# Mutating a minibinder against a bacterial glucuronosyltransferase

The target is a bacterial glucuronosyltransferase.

Target sequence: MRKRLLAVASGGGHWEQLAIISQSFDKFDVLYATTLPGLPEKSGLAPSVLVTDANRDRPLQMLLCAKDIAGVILKFRPNIIISTGAAPGFIALLFGKMLGAKVIWVDSVANSEQLSLSGKLASRFADRVLTQWQHLAGQSKSQYMGGVL

Starting binder sequence: MTKKEMIELMEYELKKAGKYNDASKKEILEFVKDFSGFTNPERYIAFKDDVYNTDKQRQEALEVVRYLILLLQGEVTDKEKPERLFEKVAKN

Here is the predicted structure of the unmutated complex.
């Protein structure tokens, strides 16, 4: 029986990076979660669900995002969660870890000078934190994976 | 600096460096949406050269991710570890 993988990313470059990384998910039953409608379809990725975008400046949206993410995790019951960002991805990793999933943070290629704030925070609990920049390896326990763009 | 100004500056620097091509406009727009903190065009040019990997390099990165998700699920062992995963910056 195939293990379940939840892949979470907000829109824009976070989603593009996740979509490329999805080539690594070939041995899993995958569910994609994103904040913008149409992105999984344009990438040919299914099944997918839509979650409310999270912004730390808007506490209500953070709560709605957290509710959506919790619902997805409780229904799908992933064995592993991977995210390229942003806040919806961080919330998914945190909740998934609390519920026994293995969680991987992939820091966006945009964070070339240092890990993102979310990546630094995720390093406190994530099973792996990955960077696409070799010179950042070791910061906050991150490991260099290479670049996907 | 505004997003529009950043886009124009990036286009200028890529054209000046001779690296602007048919795909560049789309790539710059996606870069700016994802990387709104970048304000240094010279770093963008270096970033683009370092980030837009060959197909082989991209596949190597995907193998690292595949290895890690399988490792965390107990499907592979440390003997199958990709060489790149634990390297610090290598001097060449």

Every structure here is modeled, and every effect on binding is predicted rather than measured.

## 1. R43L+L68G

The predicted effect of R43L+L68G on binding is strongly detrimental. In the starting binder, Arg43 on helix 3 forms a salt bridge with target Glu113, and Leu68 on helix 4 rests against target Arg128 and Leu130. The variant cannot be placed reliably on the target, so its contacts are unknown. Leucine cannot keep the charge pair, and glycine removes a nonpolar side chain while tending to loosen a helix, so either could be responsible. The starting design remains the parent sequence.

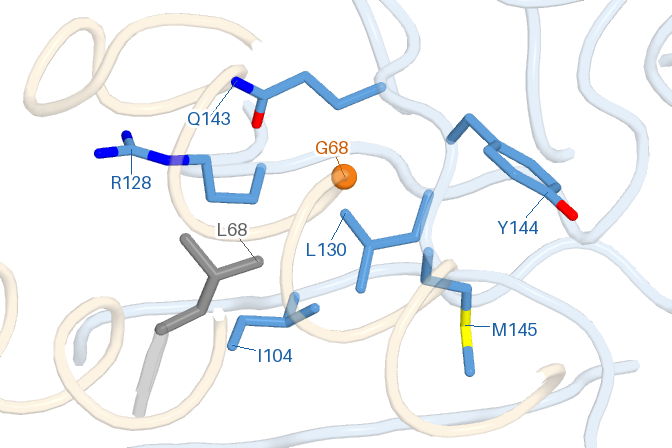
L68G with the variant laid onto the earlier pose, showing the old side chain in gray, the new residue in orange and target residues, including Arg128 and Leu130, in blue. In every panel, a dashed line is a polar contact in that particular model; a bond that most other predictions lack is treated as absent in the text.

## 2. P41K

Let's talk about P41K, which is predicted to help binding greatly. Neither proline nor lysine at this helix 3 position holds a steady contact with the target here. Elsewhere, binder Asp34 gains a salt bridge to target Lys42 and settles against target Glu16 despite their like charges, while binder Val51 and Asn53 lose some packing. Proline lacks a backbone amide hydrogen and restricts the chain, so replacing it may let the preceding loop and helix 2 seat differently. P41K is carried forward.

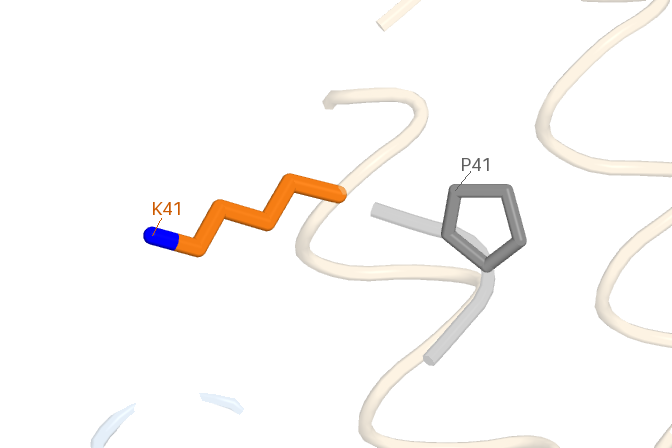
P41K with the old binder laid onto the new pose and no target residue near enough to draw.

## 3. A61V+L71I

Variant A61V+L71I has much lower predicted affinity than the parent sequence. On helix 4, Val61 meets target Met145 and Gly146 as alanine did, while position 71 loses a glancing contact with target Arg128. Nearby, binder Val64 and Val65 both come off target Met145, and Val65 also leaves target Ile21. A branched side chain at 61 may wedge the helix away from the surface, although L71I could contribute too. Neither mutation is kept.

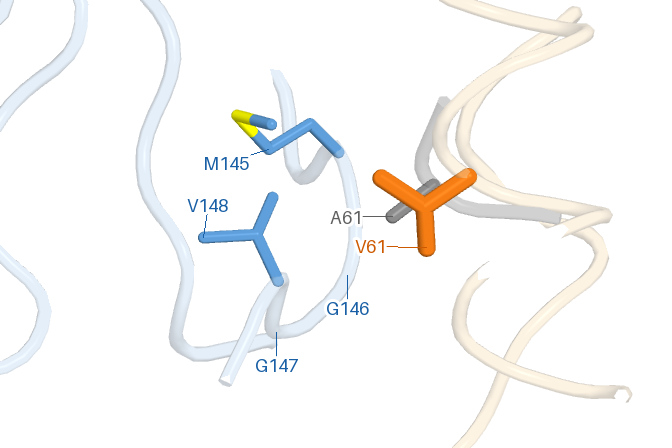
A61V beside target Met145, Gly146, Gly147 and Val148.

## 4. R84A

Under R84A, the computed affinity hardly moves. Arg84 on helix 5 lies against target Tyr144 and Gly146, and alanine keeps neither contact. Other contacts shift both ways: binder Asp49 picks up target Trp133, for instance, while binder Leu85 leaves target Gln143. The arginine's packing appears dispensable, but removing it brings no advantage, and the parent sequence stands.

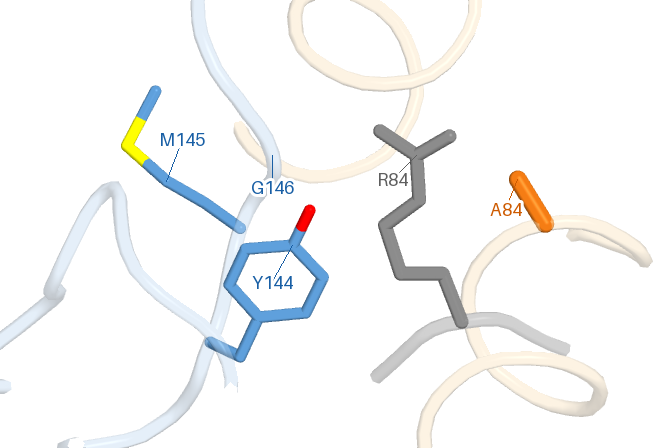
R84A near target Tyr144, Met145 and Gly146.

## 5. D50K+P82L

The modeled effect of D50K+P82L on binding is favorable. Position 50 on helix 3 touches target Leu149 as either aspartate or lysine. On helix 5, Leu82 just grazes target Arg128, where proline had no lasting contact. Binder Asp49 and Leu68 gain packing against target Trp133 and Ile104, respectively, though binder Val64, Leu72 and Leu85 lose some.

Leu149 ends the target chain as modeled, so lysine may suit its terminal carboxylate better than aspartate does. Removing a proline may also steady helix 5. The two effects cannot be separated, and both mutations join P41K in the parent sequence.

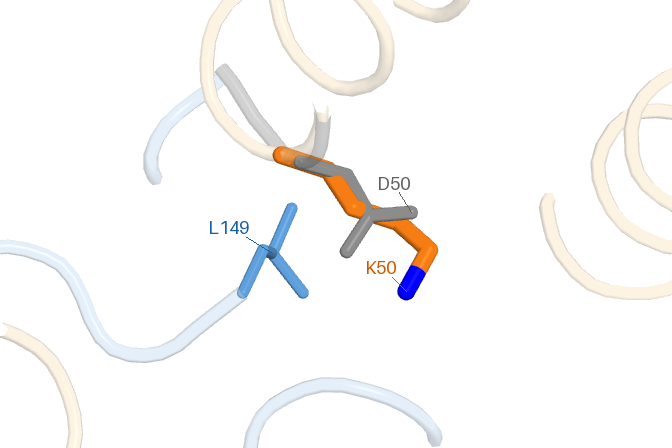
D50K next to target Leu149.

## 6. L70F+F86T

Consider L70F+F86T, which leaves predicted binding about the same. Phe70 on helix 4 covers target Lys27 and Phe28, as leucine did. On helix 5, Phe86 lies across target Leu130, Gln143 and Tyr144, whereas threonine only brushes Tyr144. Gains elsewhere, including binder Val64 against target Met145 and binder Ile69 against target Leu5, may offset the missing ring. The pair is not adopted.

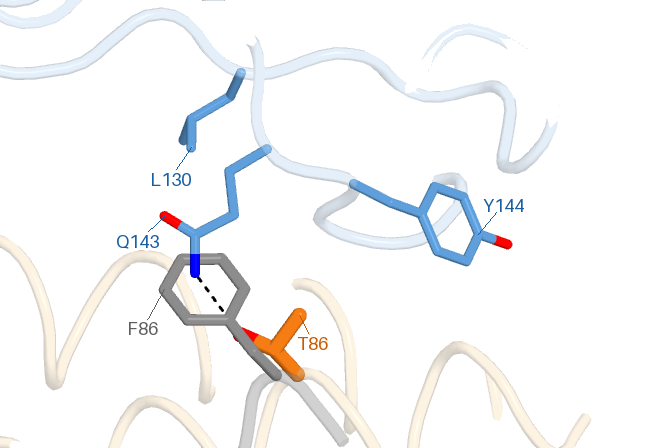
F86T with target Leu130, Gln143 and Tyr144.

## 7. K41R+A46G

For K41R+A46G, predicted affinity is far lower than for the parent sequence. In the current parent, binder Lys41 forms a salt bridge with target Glu113, and arginine preserves it. Ala46, also on helix 3, lightly touches target Val109 and Leu149, and glycine keeps only the latter contact. Binder Asp34 also loses target Glu16 and Lys42. Glycine may destabilize the helix, or the bulkier arginine may shift the neighboring segment. Both mutations are dropped.

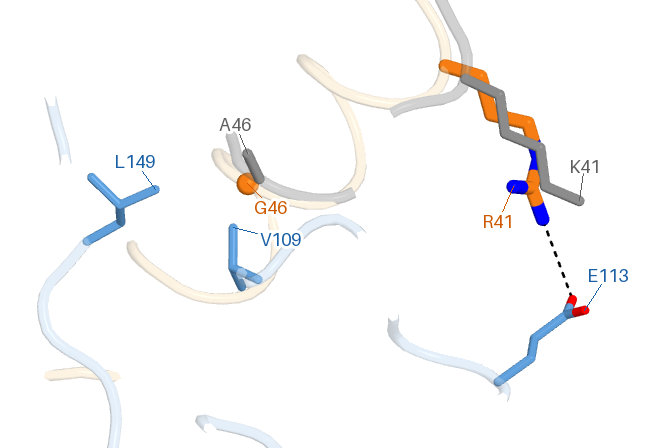
K41R+A46G with target Val109, Glu113 and Leu149.

## 8. R66H

Under R66H, the expected affinity stays roughly level. Arg66 on helix 4 forms a salt bridge with target Asp26, hydrogen-bonds to the backbone of target Gln23 and leans on target Ser24. Histidine gives up the salt bridge but stays against Ser24 and bonds to that residue's backbone instead. The charge pair seems to add little, as is common where water competes for charged groups. Arg66 stays.

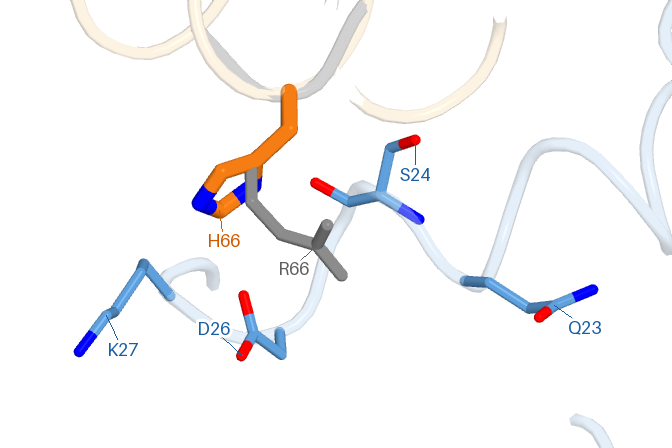
R66H beside target Gln23, Ser24, Asp26 and Lys27.

## 9. F38V

The computed effect of F38V on binding is severely detrimental. Phe38, in the loop between helices 2 and 3, sets its ring against target Gly13, His14 and Ala110. Valine scarcely reaches Ala110, and binder Asp34 and Phe35 both lose their packing against target Glu16. Small residues such as glycine and alanine leave a surface that a broad ring can cover closely. Valine is probably too short to do that or to hold the loop in place, and Phe38 is retained.

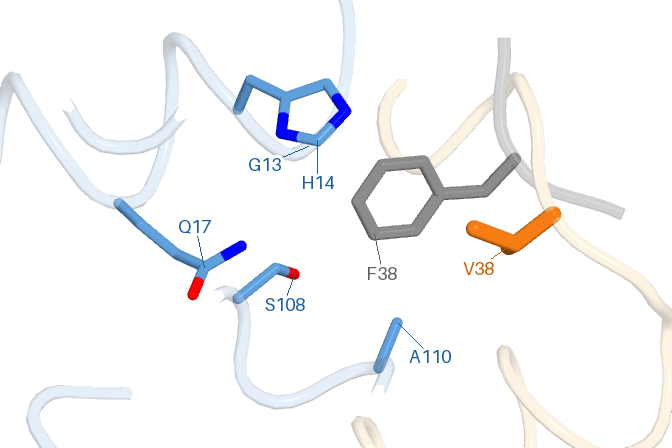
F38V with target residues including Gly13, His14 and Ala110.

## 10. I69L

Take I69L, which is not predicted to change binding appreciably. Ile69 on helix 4 sits in a hydrophobic patch formed by target Phe25, Phe28 and Ile80. Leucine keeps these partners and adds target Leu5 and Ile104. The isomers offer similar nonpolar bulk, so touching more residues need not mean burying more surface. The parent sequence keeps isoleucine.

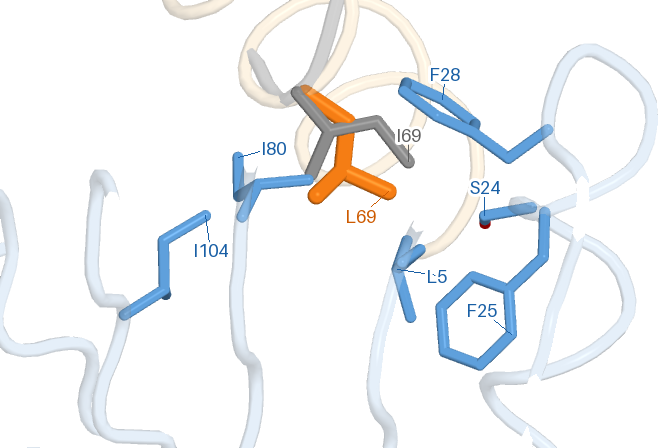
I69L among target Leu5, Phe25, Phe28, Ile80 and Ile104.

## 11. Q59T+L72Y

Variant Q59T+L72Y is similar to the parent sequence in predicted affinity. Both sites are on helix 4, and position 59 loses only a faint contact with target Gln23. Tyr72 retains leucine's packing against target Ile80, Lys102 and Ile104 and adds hydrogen bonds to target Arg128 and the Asp127 backbone. Meanwhile, binder Arg58 and Gln73 lose hydrogen bonds to the target backbone at Val148 and Asn79, and binder Leu68 leaves target Leu130. Gains and losses may cancel, and neither mutation goes forward.

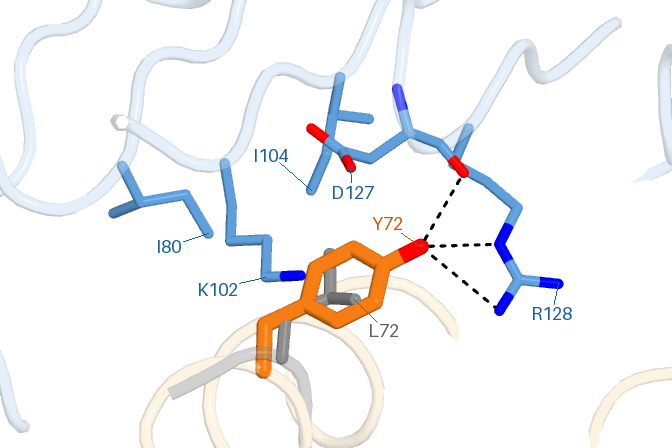
L72Y with target Ile80, Lys102, Ile104, Asp127 and Arg128.

## 12. R58M+L62T

Under R58M+L62T, the modeled affinity moves downward. Arg58 on helix 4 hydrogen-bonds to the backbone of target Val148 and Leu149. Methionine lies against target Ile20 and Val148 but cannot donate those bonds. A turn along the helix, Thr62 keeps the backbone hydrogen bond to target Ser24 while losing leucine's packing against target Ile20, Ile21 and Gln23. The polar loss, the nonpolar loss or both could explain the decline. The parent sequence is unchanged.

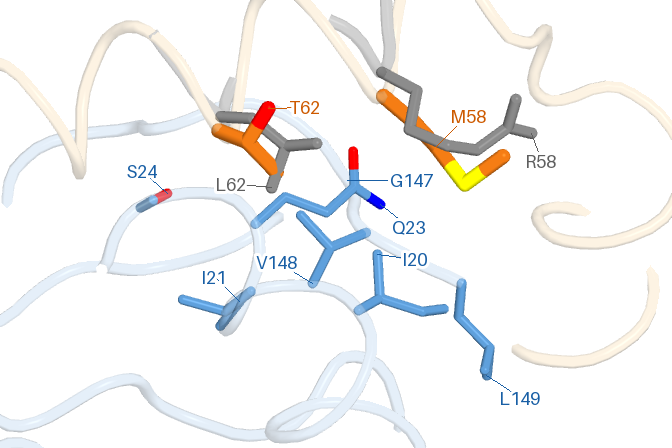
R58M+L62T with target residues including Ile20, Ile21, Ser24, Val148 and Leu149.

## 13. R66G

The predicted effect of R66G on binding is essentially neutral. Glycine gives up the salt bridge to target Asp26 and the hydrogen bond to target Gln23, leaving a slight touch on target Ser24. Together with R66H, this suggests that the side chain at binder position 66 contributes little, however well connected it looks. The mutation is not kept.

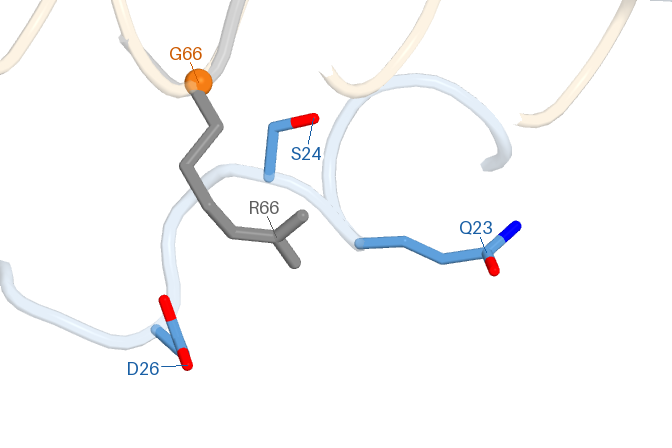
R66G near target Gln23, Ser24 and Asp26.

## 14. E30A+A46R

Let's turn to E30A+A46R, which is expected to hurt binding badly. Position 30 on helix 2 has no persistent target contact before or after. Arg46 loses alanine's light contacts with target Val109 and Leu149, and binder Asp34 again parts from target Glu16 and Lys42. Arginine may be too large for the place where helix 3 approaches the target. Both variants that alter Ala46 fare poorly, but each carries another mutation, so that reading is tentative. The pair is set aside.

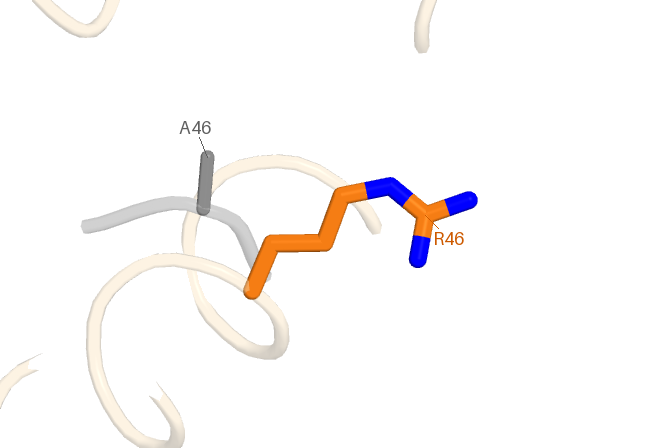
A46R with the old binder laid onto the new pose and no target residue within drawing range.

## 15. Q73E

Variant Q73E has about the same computed affinity as the parent sequence. On helix 4, glutamate fits against target Lys3, Phe28, Asn79 and Ile80 just as glutamine does, but it lacks the amide that donates a hydrogen bond to the Asn79 backbone. Shape may matter more here than that bond, or the nearby lysine may compensate by favoring a negative charge. Gln73 remains.

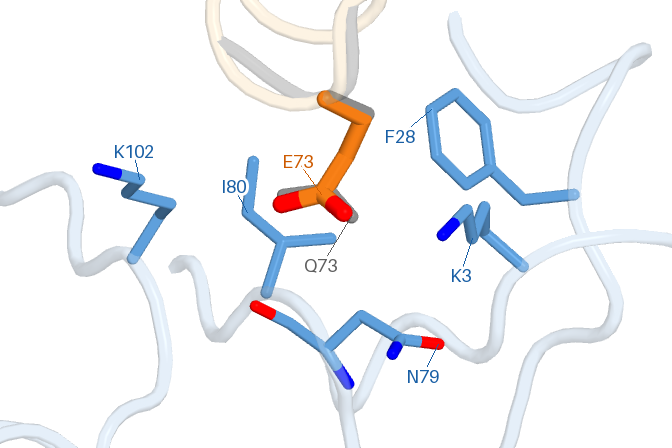
Q73E with target Lys3, Phe28, Asn79, Ile80 and Lys102.

## 16. L72S

Under L72S, the predicted affinity barely shifts. Binder Leu72 contacts target Ile80, Lys102 and Ile104, while serine reaches only Lys102. With a small polar residue tolerated here, and tyrosine tolerated alongside Q59T, this helix 4 position appears to carry little of the interface. The parent sequence keeps leucine.

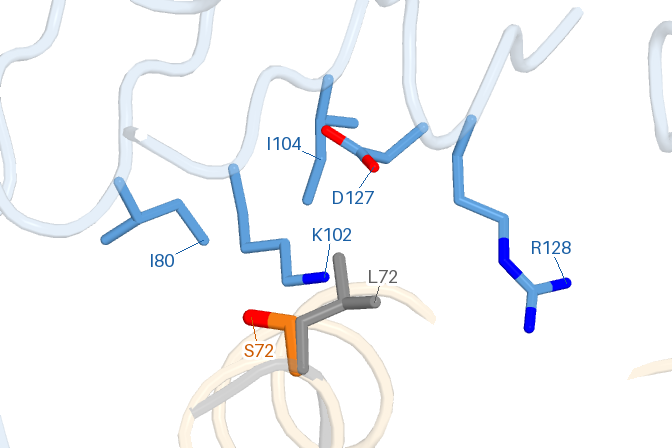
L72S with target residues including Ile80, Lys102 and Ile104.

## 17. F38Q

The effect of F38Q on modeled binding is strongly unfavorable. Glutamine holds none of the ring's contacts with target Gly13, His14 and Ala110, and binder Asp34 loses target Glu16 and Lys42. New contacts elsewhere, such as binder Lys19 against target Trp133, suggest a shifted pose. Since both a flexible polar side chain and the smaller nonpolar valine do much worse, the site probably needs a large hydrophobic face. Phe38 stays.

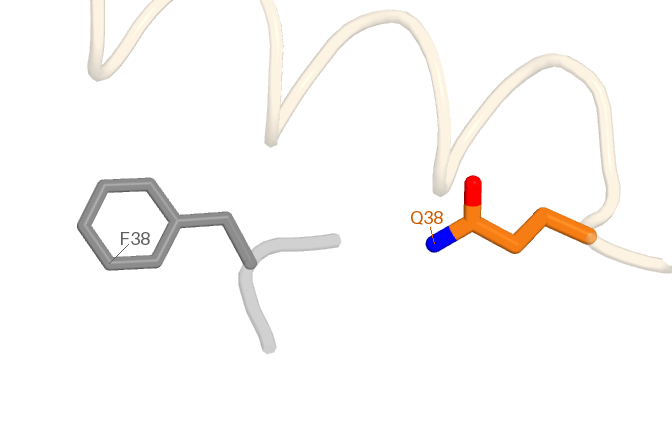
F38Q with the old binder laid onto the new pose and no target residue close enough to show.

## 18. I69M

Now consider I69M, which makes little difference to predicted binding. Methionine keeps isoleucine's contacts with target Phe25, Phe28 and Ile80 and extends to target Leu5 and Ser24. As with I69L, the patch seems to accept a different nonpolar shape without rewarding the extra reach. The mutation is not adopted.

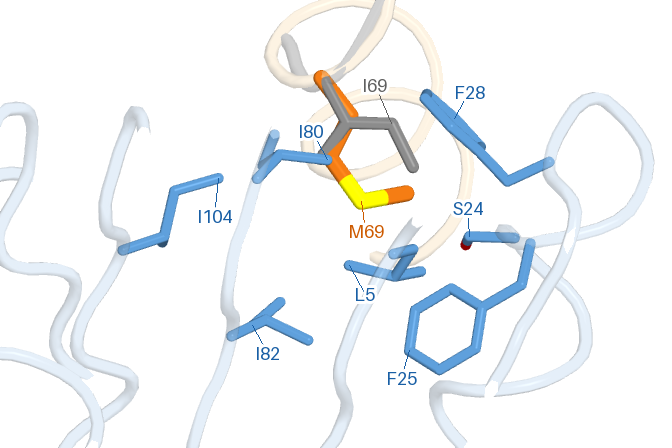
I69M among target residues including Leu5, Ser24, Phe25, Phe28 and Ile80.

## The best design

The best design is variant 5, which carries P41K+D50K+P82L. It is predicted to bind far better than the start, and its interface is modeled with confidence.

Final binder sequence: MTKKEMIELMEYELKKAGKYNDASKKEILEFVKDFSGFTNKERYIAFKDKVYNTDKQRQEALEVVRYLILLLQGEVTDKEKLERLFEKVAKN

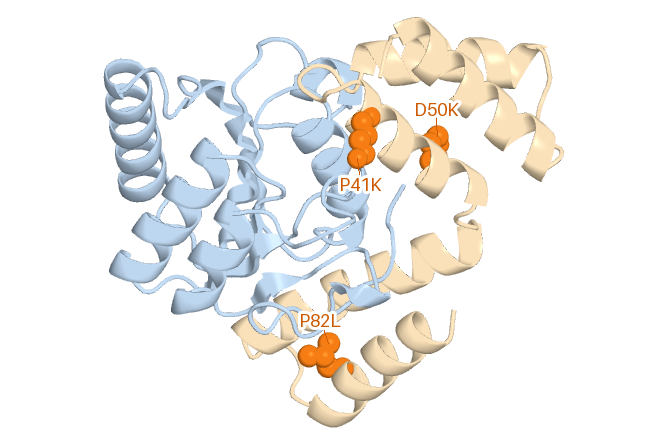
The whole final complex, with the target pale blue, the binder pale orange and the side chains changed by P41K+D50K+P82L as orange spheres.

## What this target wants from a binder

The predictions favor a large hydrophobic ring at binder position 38, against target Gly13, His14 and Ala110, and disfavor valine or glutamine there. They strongly prefer lysine to proline at 41, perhaps as much for the backbone as for the salt bridge to target Glu113. Binder Asp34 lying against target Glu16 and Lys42 tends to accompany the better designs, though it is never mutated itself. Lys50 and Leu82 are favored as a pair.

Along binder helix 4, the models favor Arg58 bonding to the target's terminal backbone, Leu62 against target Ile20 and Ile21, and Leu68 against target Arg128 and Leu130. They also favor alanine at 61 and, on helix 3, at 46. All of these preferences come from paired mutations, so the individual assignments are less certain. Position 69 accepts isoleucine, leucine or methionine against the hydrophobic patch around target Phe25 and Phe28, while 66, 72, 73 and 84 tolerate losing contacts.

The changes to avoid, on these predictions, are losing the ring at 38, restoring proline at 41 and, more tentatively, adding bulk at 46 or 61, placing glycine at 46 or 68, or giving up Arg58 and Leu62 together.